Q: The target is a bacterial DUF7668 domain-containing protein.

Target sequence: MLCDIVRCFVEGDYALSKGVDGVDPVSSEKAQHIRDALEDYGATLVELPETTWETSVAQWTGDFWDVFVDLWTAEEGQSDLVLQGRVTESEDGARFSIHLVYVP

Starting minibinder: SPHKKLTPAQRTVIELIKEIIRLSNAARKAPDSIHEIIRTLLEIAKKLADEAGMILTYTYNKKDGLKHPLGTYHRKNQ

Folding the sequences together gives this model.
Amino acid sequence: MLCDIVRCFVEGDYALSKGVDGVDPVSSEKAQHIRDALEDYGATLVELPETTWETSVAQWTGDFWDVFVDLWTAEEGQSDLVLQGRVTESEDGARFSIHLVYVP
Amino acid sequence: SPHKKLTPAQRTVIELIKEIIRLSNAARKAPDSIHEIIRTLLEIAKKLADEAGMILTYTYNKKDGLKHPLGTYHRKNQ
């Protein structure tokens, strides 16, 4: 799920146009915002390594999980960029919705 | 990108917030004294964030835990 999202970002597909199982659609407005954030940052995004799970966190908010995944770049390794998303549970399982890509 | 690189102080604040998040997750059924410790840590983090040139915004209560600690306001100019 998250690795597939970041793989799409690495390929320049910020709208997840091919679809990612369990992930809500990404609006063109949000895809534009993600693209802008990554371009402004300027480094080369890479696929998520296993070590990102050691530095990433999730927080239960009473209604959903706020998930903060550290992104990685070829130039830096662990970058200052974070992918924030939200996990909601439903009758059919968990759904992930991308909220932001940003530097805290 | 030169403008987006976190300073050592800002990185320290981020790592402190991550540890407070982990503590908050573990404290769901903890005594009130633990939740008061968490509130104190959040106030320290807020002060440290301000000194590092960051804005930390959150809500915290015993029942619902910590909300919006990392994603709310890193951007003053947007």

A: All structures and binding effects discussed here are computed predictions, not measurements.

Q: What does Lys4→Leu do in the binder's N-terminal loop?

A: It brings a large predicted loss. Lys4 only grazes the target's Tyr41, Asp80 and Val103, yet with leucine the binder cannot be placed reliably. A positive charge near Asp80 may matter more than these light contacts suggest.

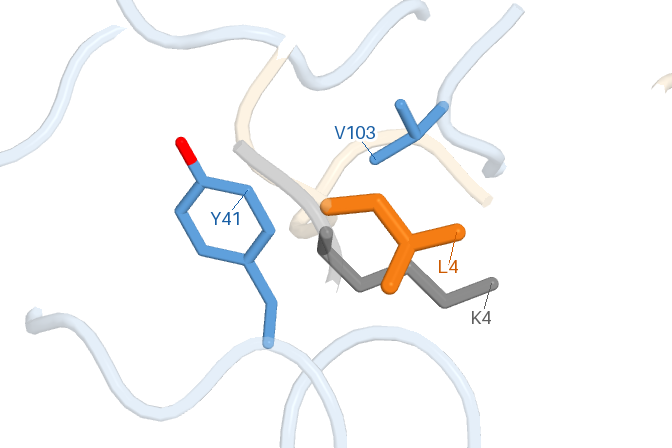
Lys4→Leu overlaid on the template's pose, with the old side chain gray, the new one orange, and target Tyr41 and Val103 blue. Dashes in these pictures mark polar contacts in a single prediction; only those that persist from model to model count as bonds in the text.

Q: How about Lys18→Leu/Asn25→Met/Gly65→Ile/Pro69→Tyr?

A: This variant ranks far worse, with no dependable binding mode. In the binder's first helix, Lys18 forms a salt bridge with target Asp70, and Lys18 and Asn25 hydrogen-bond to the target backbone at Thr55 and Ala58, respectively. Hydrophobic replacements cannot reproduce those bonds, though no single mutation can be blamed.

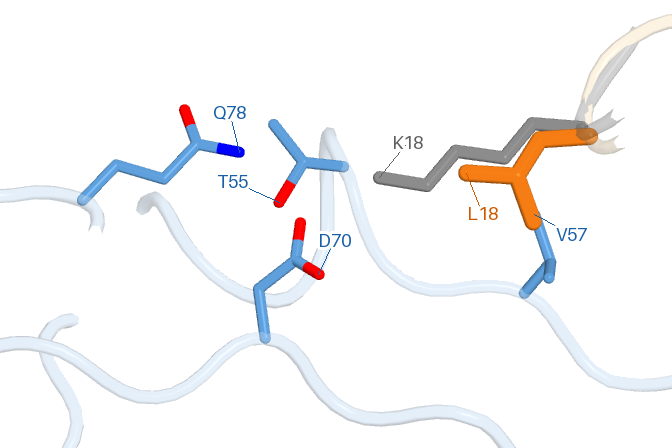
Lys18→Leu on the template's pose, with target Thr55, Val57 and Asp70.

Q: And His68→Phe, in the binder's second strand?

A: It is predicted to be neutral, so the template stays. Histidine brushes target Arg86, whereas phenylalanine rests against target Gln59. Hydrogen bonds appear elsewhere, but binder Leu70 loses its packing against target Phe68, perhaps offsetting them.

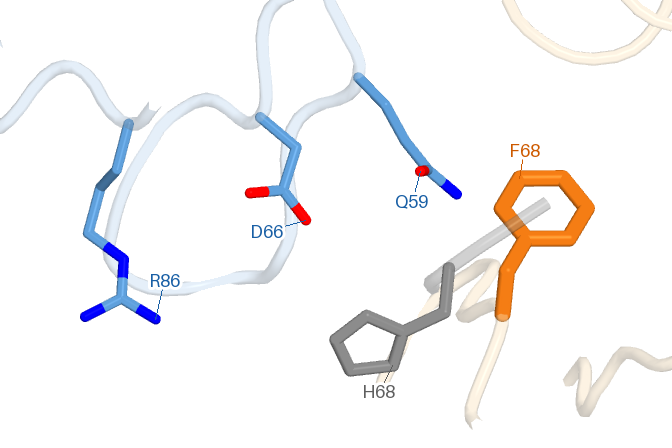
His68→Phe with target Gln59, Asp66 and Arg86.

Q: What happens with Lys5→Glu/Ile14→Glu?

A: The predicted effect is negative, and the pose becomes uncertain. In the template, Lys5 lies near target Asp80 and Ile14 packs against target Pro104. Charge repulsion at the first site or lost hydrophobic contact at the second could be responsible.

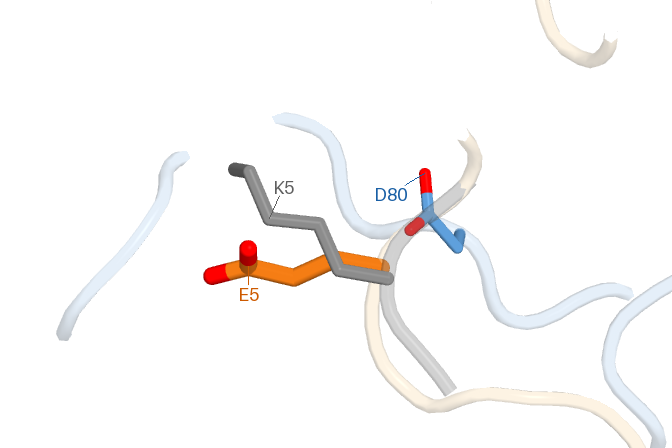
Lys5→Glu on the template's pose, beside target Asp80.

Q: What about His68→Phe/Leu70→Ile?

A: The modelled interface improves, and this becomes the template. Since Phe68 alone is neutral, Ile70 appears to matter, by itself or in combination. Local contacts do not explain why: Leu70 packs against target Phe68 and makes a backbone hydrogen bond to target Tyr102, while Ile70 merely skims target Gln59 and Asp66. Elsewhere, binder His3 and Arg22 gain hydrogen bonds to the target backbone at Tyr41 and Glu54.

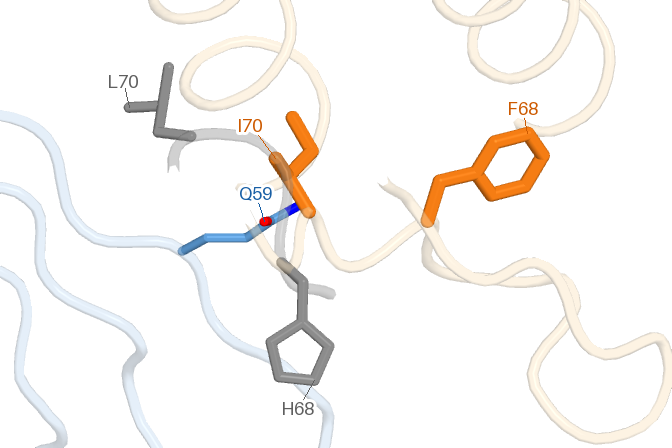
His68→Phe/Leu70→Ile near target Gln59, with the old binder overlaid on the new pose.

Q: How does Pro69→Tyr fare, between those two positions?

A: The predicted loss is large. Pro69 has only slight contact with target Gln59, yet tyrosine leaves no convincing pose. The contacts offer no clear reason.

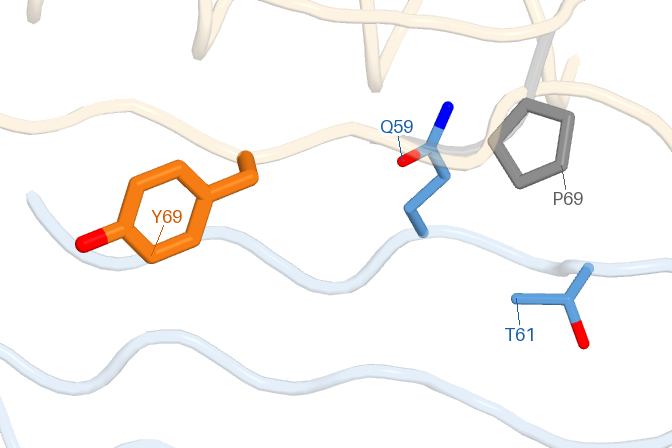
Pro69→Tyr on the template's pose, with target Gln59 and Thr61.

Q: And Leu6→Lys, in the N-terminal loop?

A: It ranks worse. Both residues pack against target Asp80 and bond to it through their backbone, but lysine replaces packing against target Pro104 with a hydrogen bond. Binder Ile14 also loses its packing there, suggesting that this patch prefers hydrophobic cover.

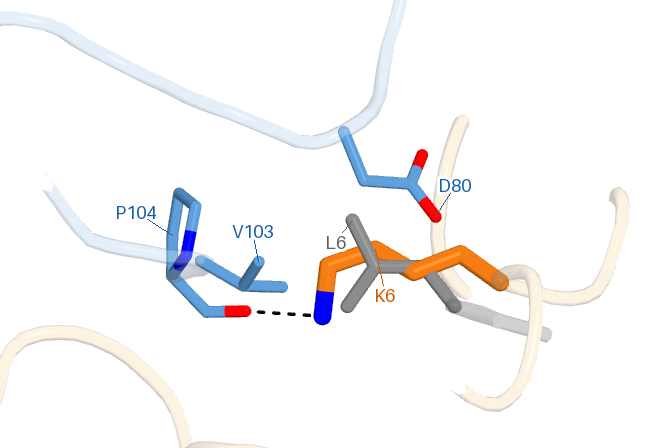
Leu6→Lys with target Asp80, Val103 and Pro104.

Q: What does Lys4→Asn do?

A: It is predicted to be strongly deleterious. Lys4's faint contact with target Asp80 gives way to an unsettled pose. With both a hydrophobic and a neutral polar replacement faring badly, lysine's charge or reach may be what counts.

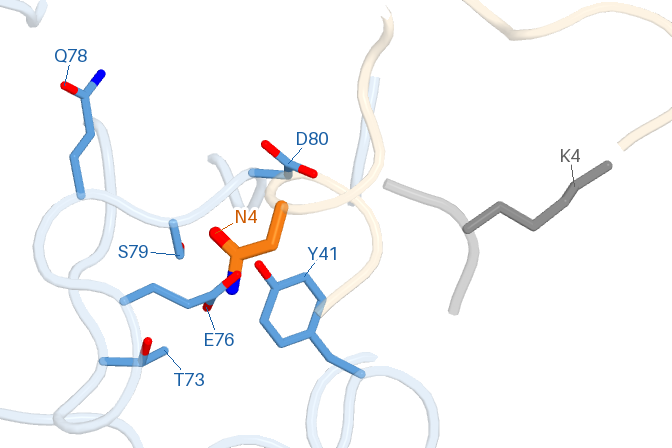
Lys4→Asn on the template's pose, with target Tyr41, Glu76 and Asp80.

Q: What about Asn25→Ile, in the first helix?

A: The modelled interface deteriorates. Asparagine's amide hydrogen-bonds to the target backbone at Ala58 and Trp60, while isoleucine only brushes target Ala58 and Gln59. This strand probably needs a polar partner for its backbone groups.

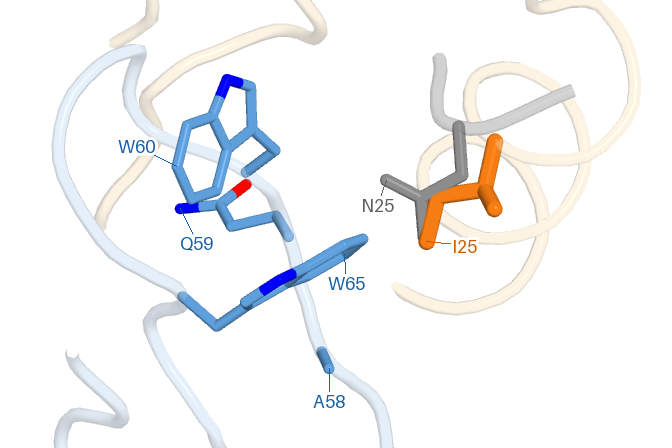
Asn25→Ile with target Ala58, Gln59 and Trp60.

Q: And Lys5→Met/Arg11→Leu/Ile21→Gln/Asn25→Tyr?

A: The predicted effect is strongly negative, with no reliable placement. The variant removes salt bridges from Lys5 to target Glu76 and Asp80, and from Arg11 to that same aspartate. It also replaces Ile21, which sits against target Val57 and Gln59, and the hydrogen-bonding Asn25. Any of these could contribute.

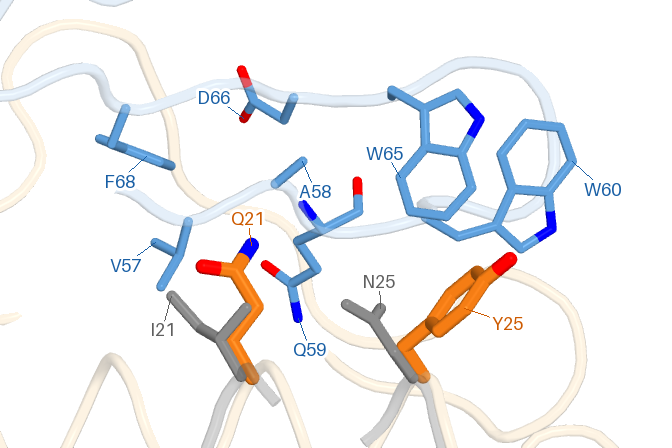
Ile21→Gln/Asn25→Tyr on the template's pose, with target Val57, Ala58, Gln59 and Trp60.

Q: How does Gly71→Ile fare, in the second strand?

A: It gives a large predicted gain and joins the template. Glycine hardly reaches target Phe68, whereas Ile71 makes a backbone hydrogen bond to target Gln59. A beta-branched residue favors strand geometry, so it may steady the backbone for that bond. Binder Arg22 also gains a bond to the backbone of target Ser56, although binder Glu15 now lies near the like-charged target Asp70.

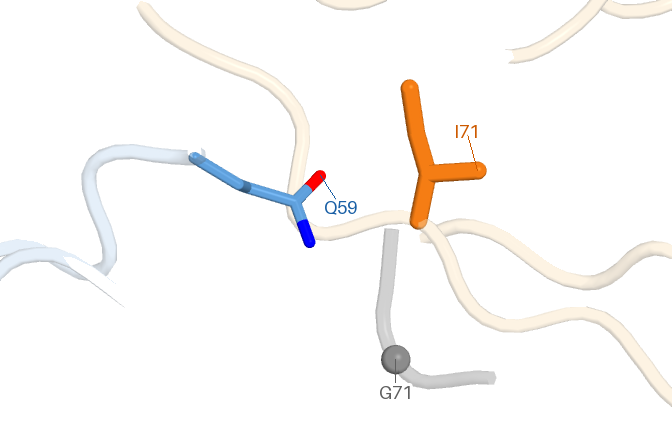
Gly71→Ile beside target Gln59, with the old binder overlaid on the new pose.

Q: What happens with Pro69→Trp?

A: The variant ranks far worse. Proline lightly touches target Gln59 and Trp60, and tryptophan yields no trustworthy pose. As with tyrosine, the contacts leave this unexplained.

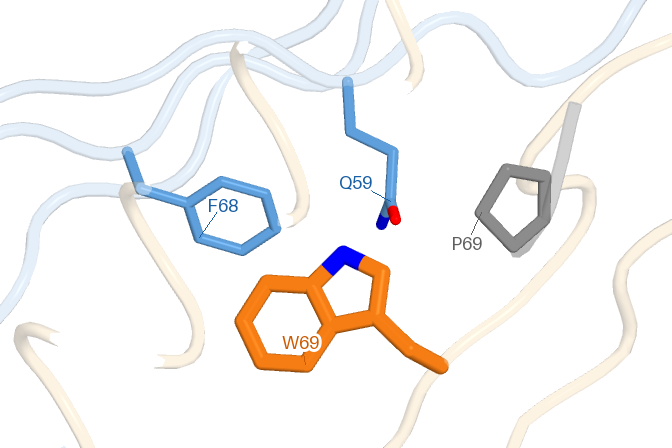
Pro69→Trp on the template's pose, with target Gln59 and Phe68.

Q: And Tyr73→Thr, further along that strand?

A: The modelled interface deteriorates sharply. Tyrosine packs against target Pro104, while threonine makes no lasting contact, and binder Arg28 loses its packing against target Trp60. Aromatic rings pair well with proline, and threonine is probably too short to substitute.

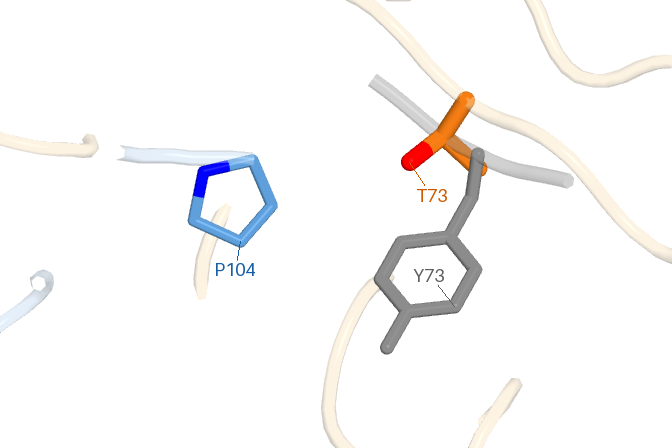
Tyr73→Thr beside target Pro104.

Q: What about Leu6→Arg/Ile14→Glu/Ile70→His/Arg75→Ser?

A: There is a large predicted loss, and the binding mode is unresolved. In the template, Leu6, Ile14 and Arg75 engage the target's terminal Val103 or Pro104, and Ile70 rests on target Thr61. Disruption around the terminal pair is a plausible cause, but the effects cannot be separated.

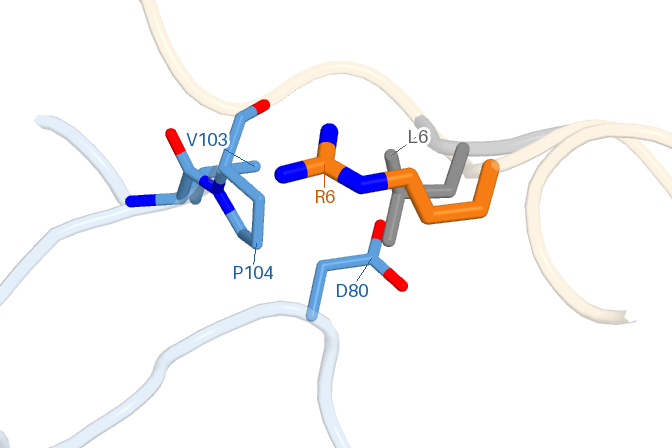
Leu6→Arg on the template's pose, with target Asp80, Val103 and Pro104.

Q: How does Lys18→Ile/Lys63→Glu/Leu66→Ala/Arg75→Leu fare?

A: It is predicted to be highly deleterious, again without a credible pose. The new side chains cannot keep the salt bridges from Lys18 to target Asp70 and Lys63 to target Asp63, or Arg75's bond to the backbone of target Pro104. Leu66 only grazes target Trp60, so the polar losses seem the likelier cause, though none is isolated.

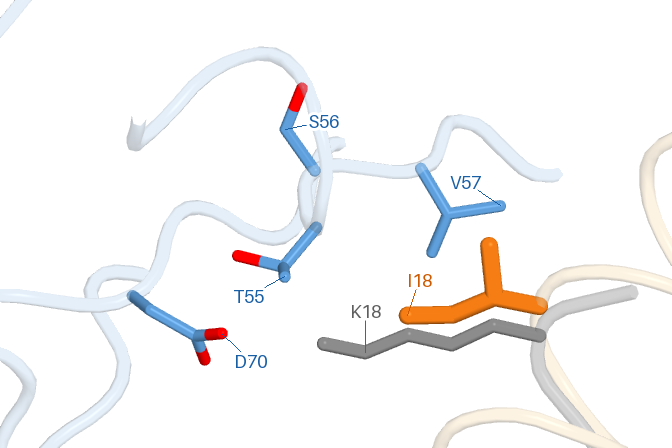
Lys18→Ile on the template's pose, with target Thr55, Val57 and Asp70.

Q: And Glu15→Arg/Arg28→Met/Asn61→Gly/Pro69→Phe?

A: This variant ranks better and becomes the template. Arg15 makes no steady contact, but replacing glutamate may relieve repulsion from target Asp70. Met28, in a loop, packs against target Trp60 and Trp65 as arginine does. Position 61 stays off the interface, and Phe69, like proline, skims target Gln59 and Trp60. The credit cannot be divided, but an aromatic at 69 is evidently tolerated in this combination.

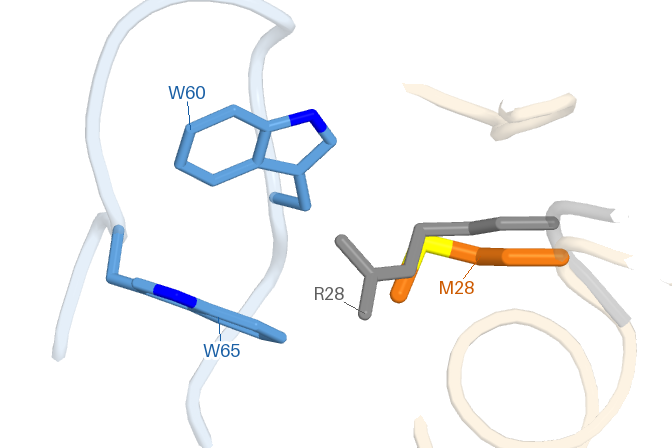
Arg28→Met with target Trp60 and Trp65.

Q: What does Lys5→Arg do?

A: The predicted effect is about neutral, and the template is kept. Both residues pack against target Tyr41 and form a salt bridge with target Glu76. Arginine adds hydrogen bonds to that tyrosine without apparent benefit, so the shared charge and long side chain may suffice.

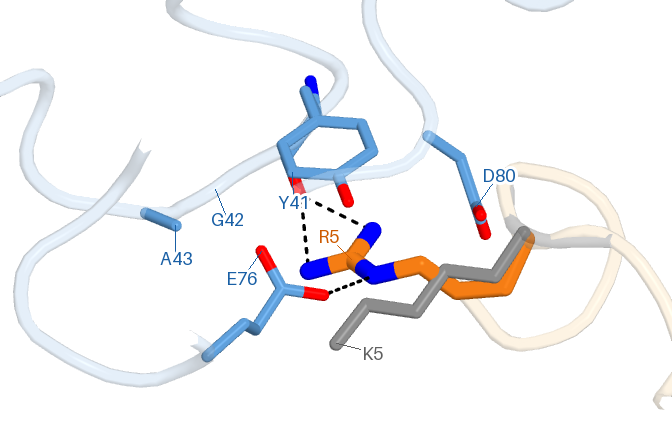
Lys5→Arg with target Tyr41, Glu76 and Asp80.

Q: Which design ranks best overall?

A: The one carrying Glu15→Arg/Arg28→Met/Asn61→Gly/His68→Phe/Pro69→Phe/Leu70→Ile/Gly71→Ile. It ranks far better than the start, with a confidently modelled interface.

Final sequence: SPHKKLTPAQRTVIRLIKEIIRLSNAAMKAPDSIHEIIRTLLEIAKKLADEAGMILTYTYGKKDGLKFFIITYHRKNQ

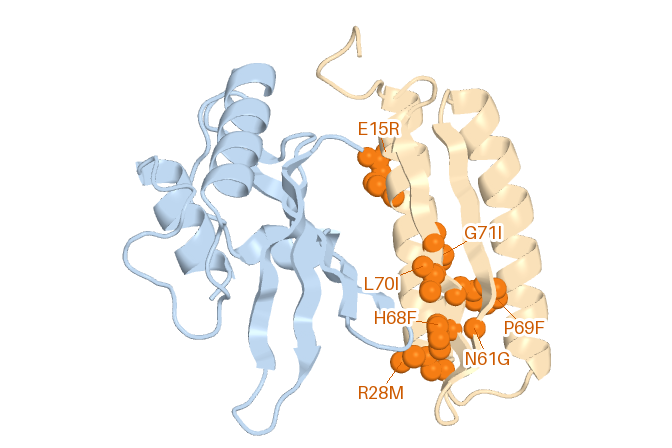
The final complex, with the target pale blue, the binder pale orange and mutated side chains as orange spheres.

Q: What does this target want from a binder?

A: The predictions favor positive side chains facing its acids: binder Lys5, Arg11, Lys18 and Lys63 pair with target Glu76, Asp80, Asp70 and Asp63, respectively. Lysine is also preferred at binder position 4.

They favor hydrophobic cover too: binder Leu6, Ile14 and Tyr73 around target Val103 and Pro104, binder Ile21 on target Val57, and binder Met28, Leu66 and Phe68 around target Trp60. Binder Asn25 and Arg75 supply hydrogen bonds to the target backbone, while isoleucines at 70 and 71 suit the binder strand beside target Gln59 and Thr61.

The predictions argue against charge at binder position 6, a hydrophobic residue at 25, a small one at 73, and tyrosine or tryptophan at 69. Removing salt bridges or placing acids near the target's own also looks unfavorable, though that evidence comes from combined mutations.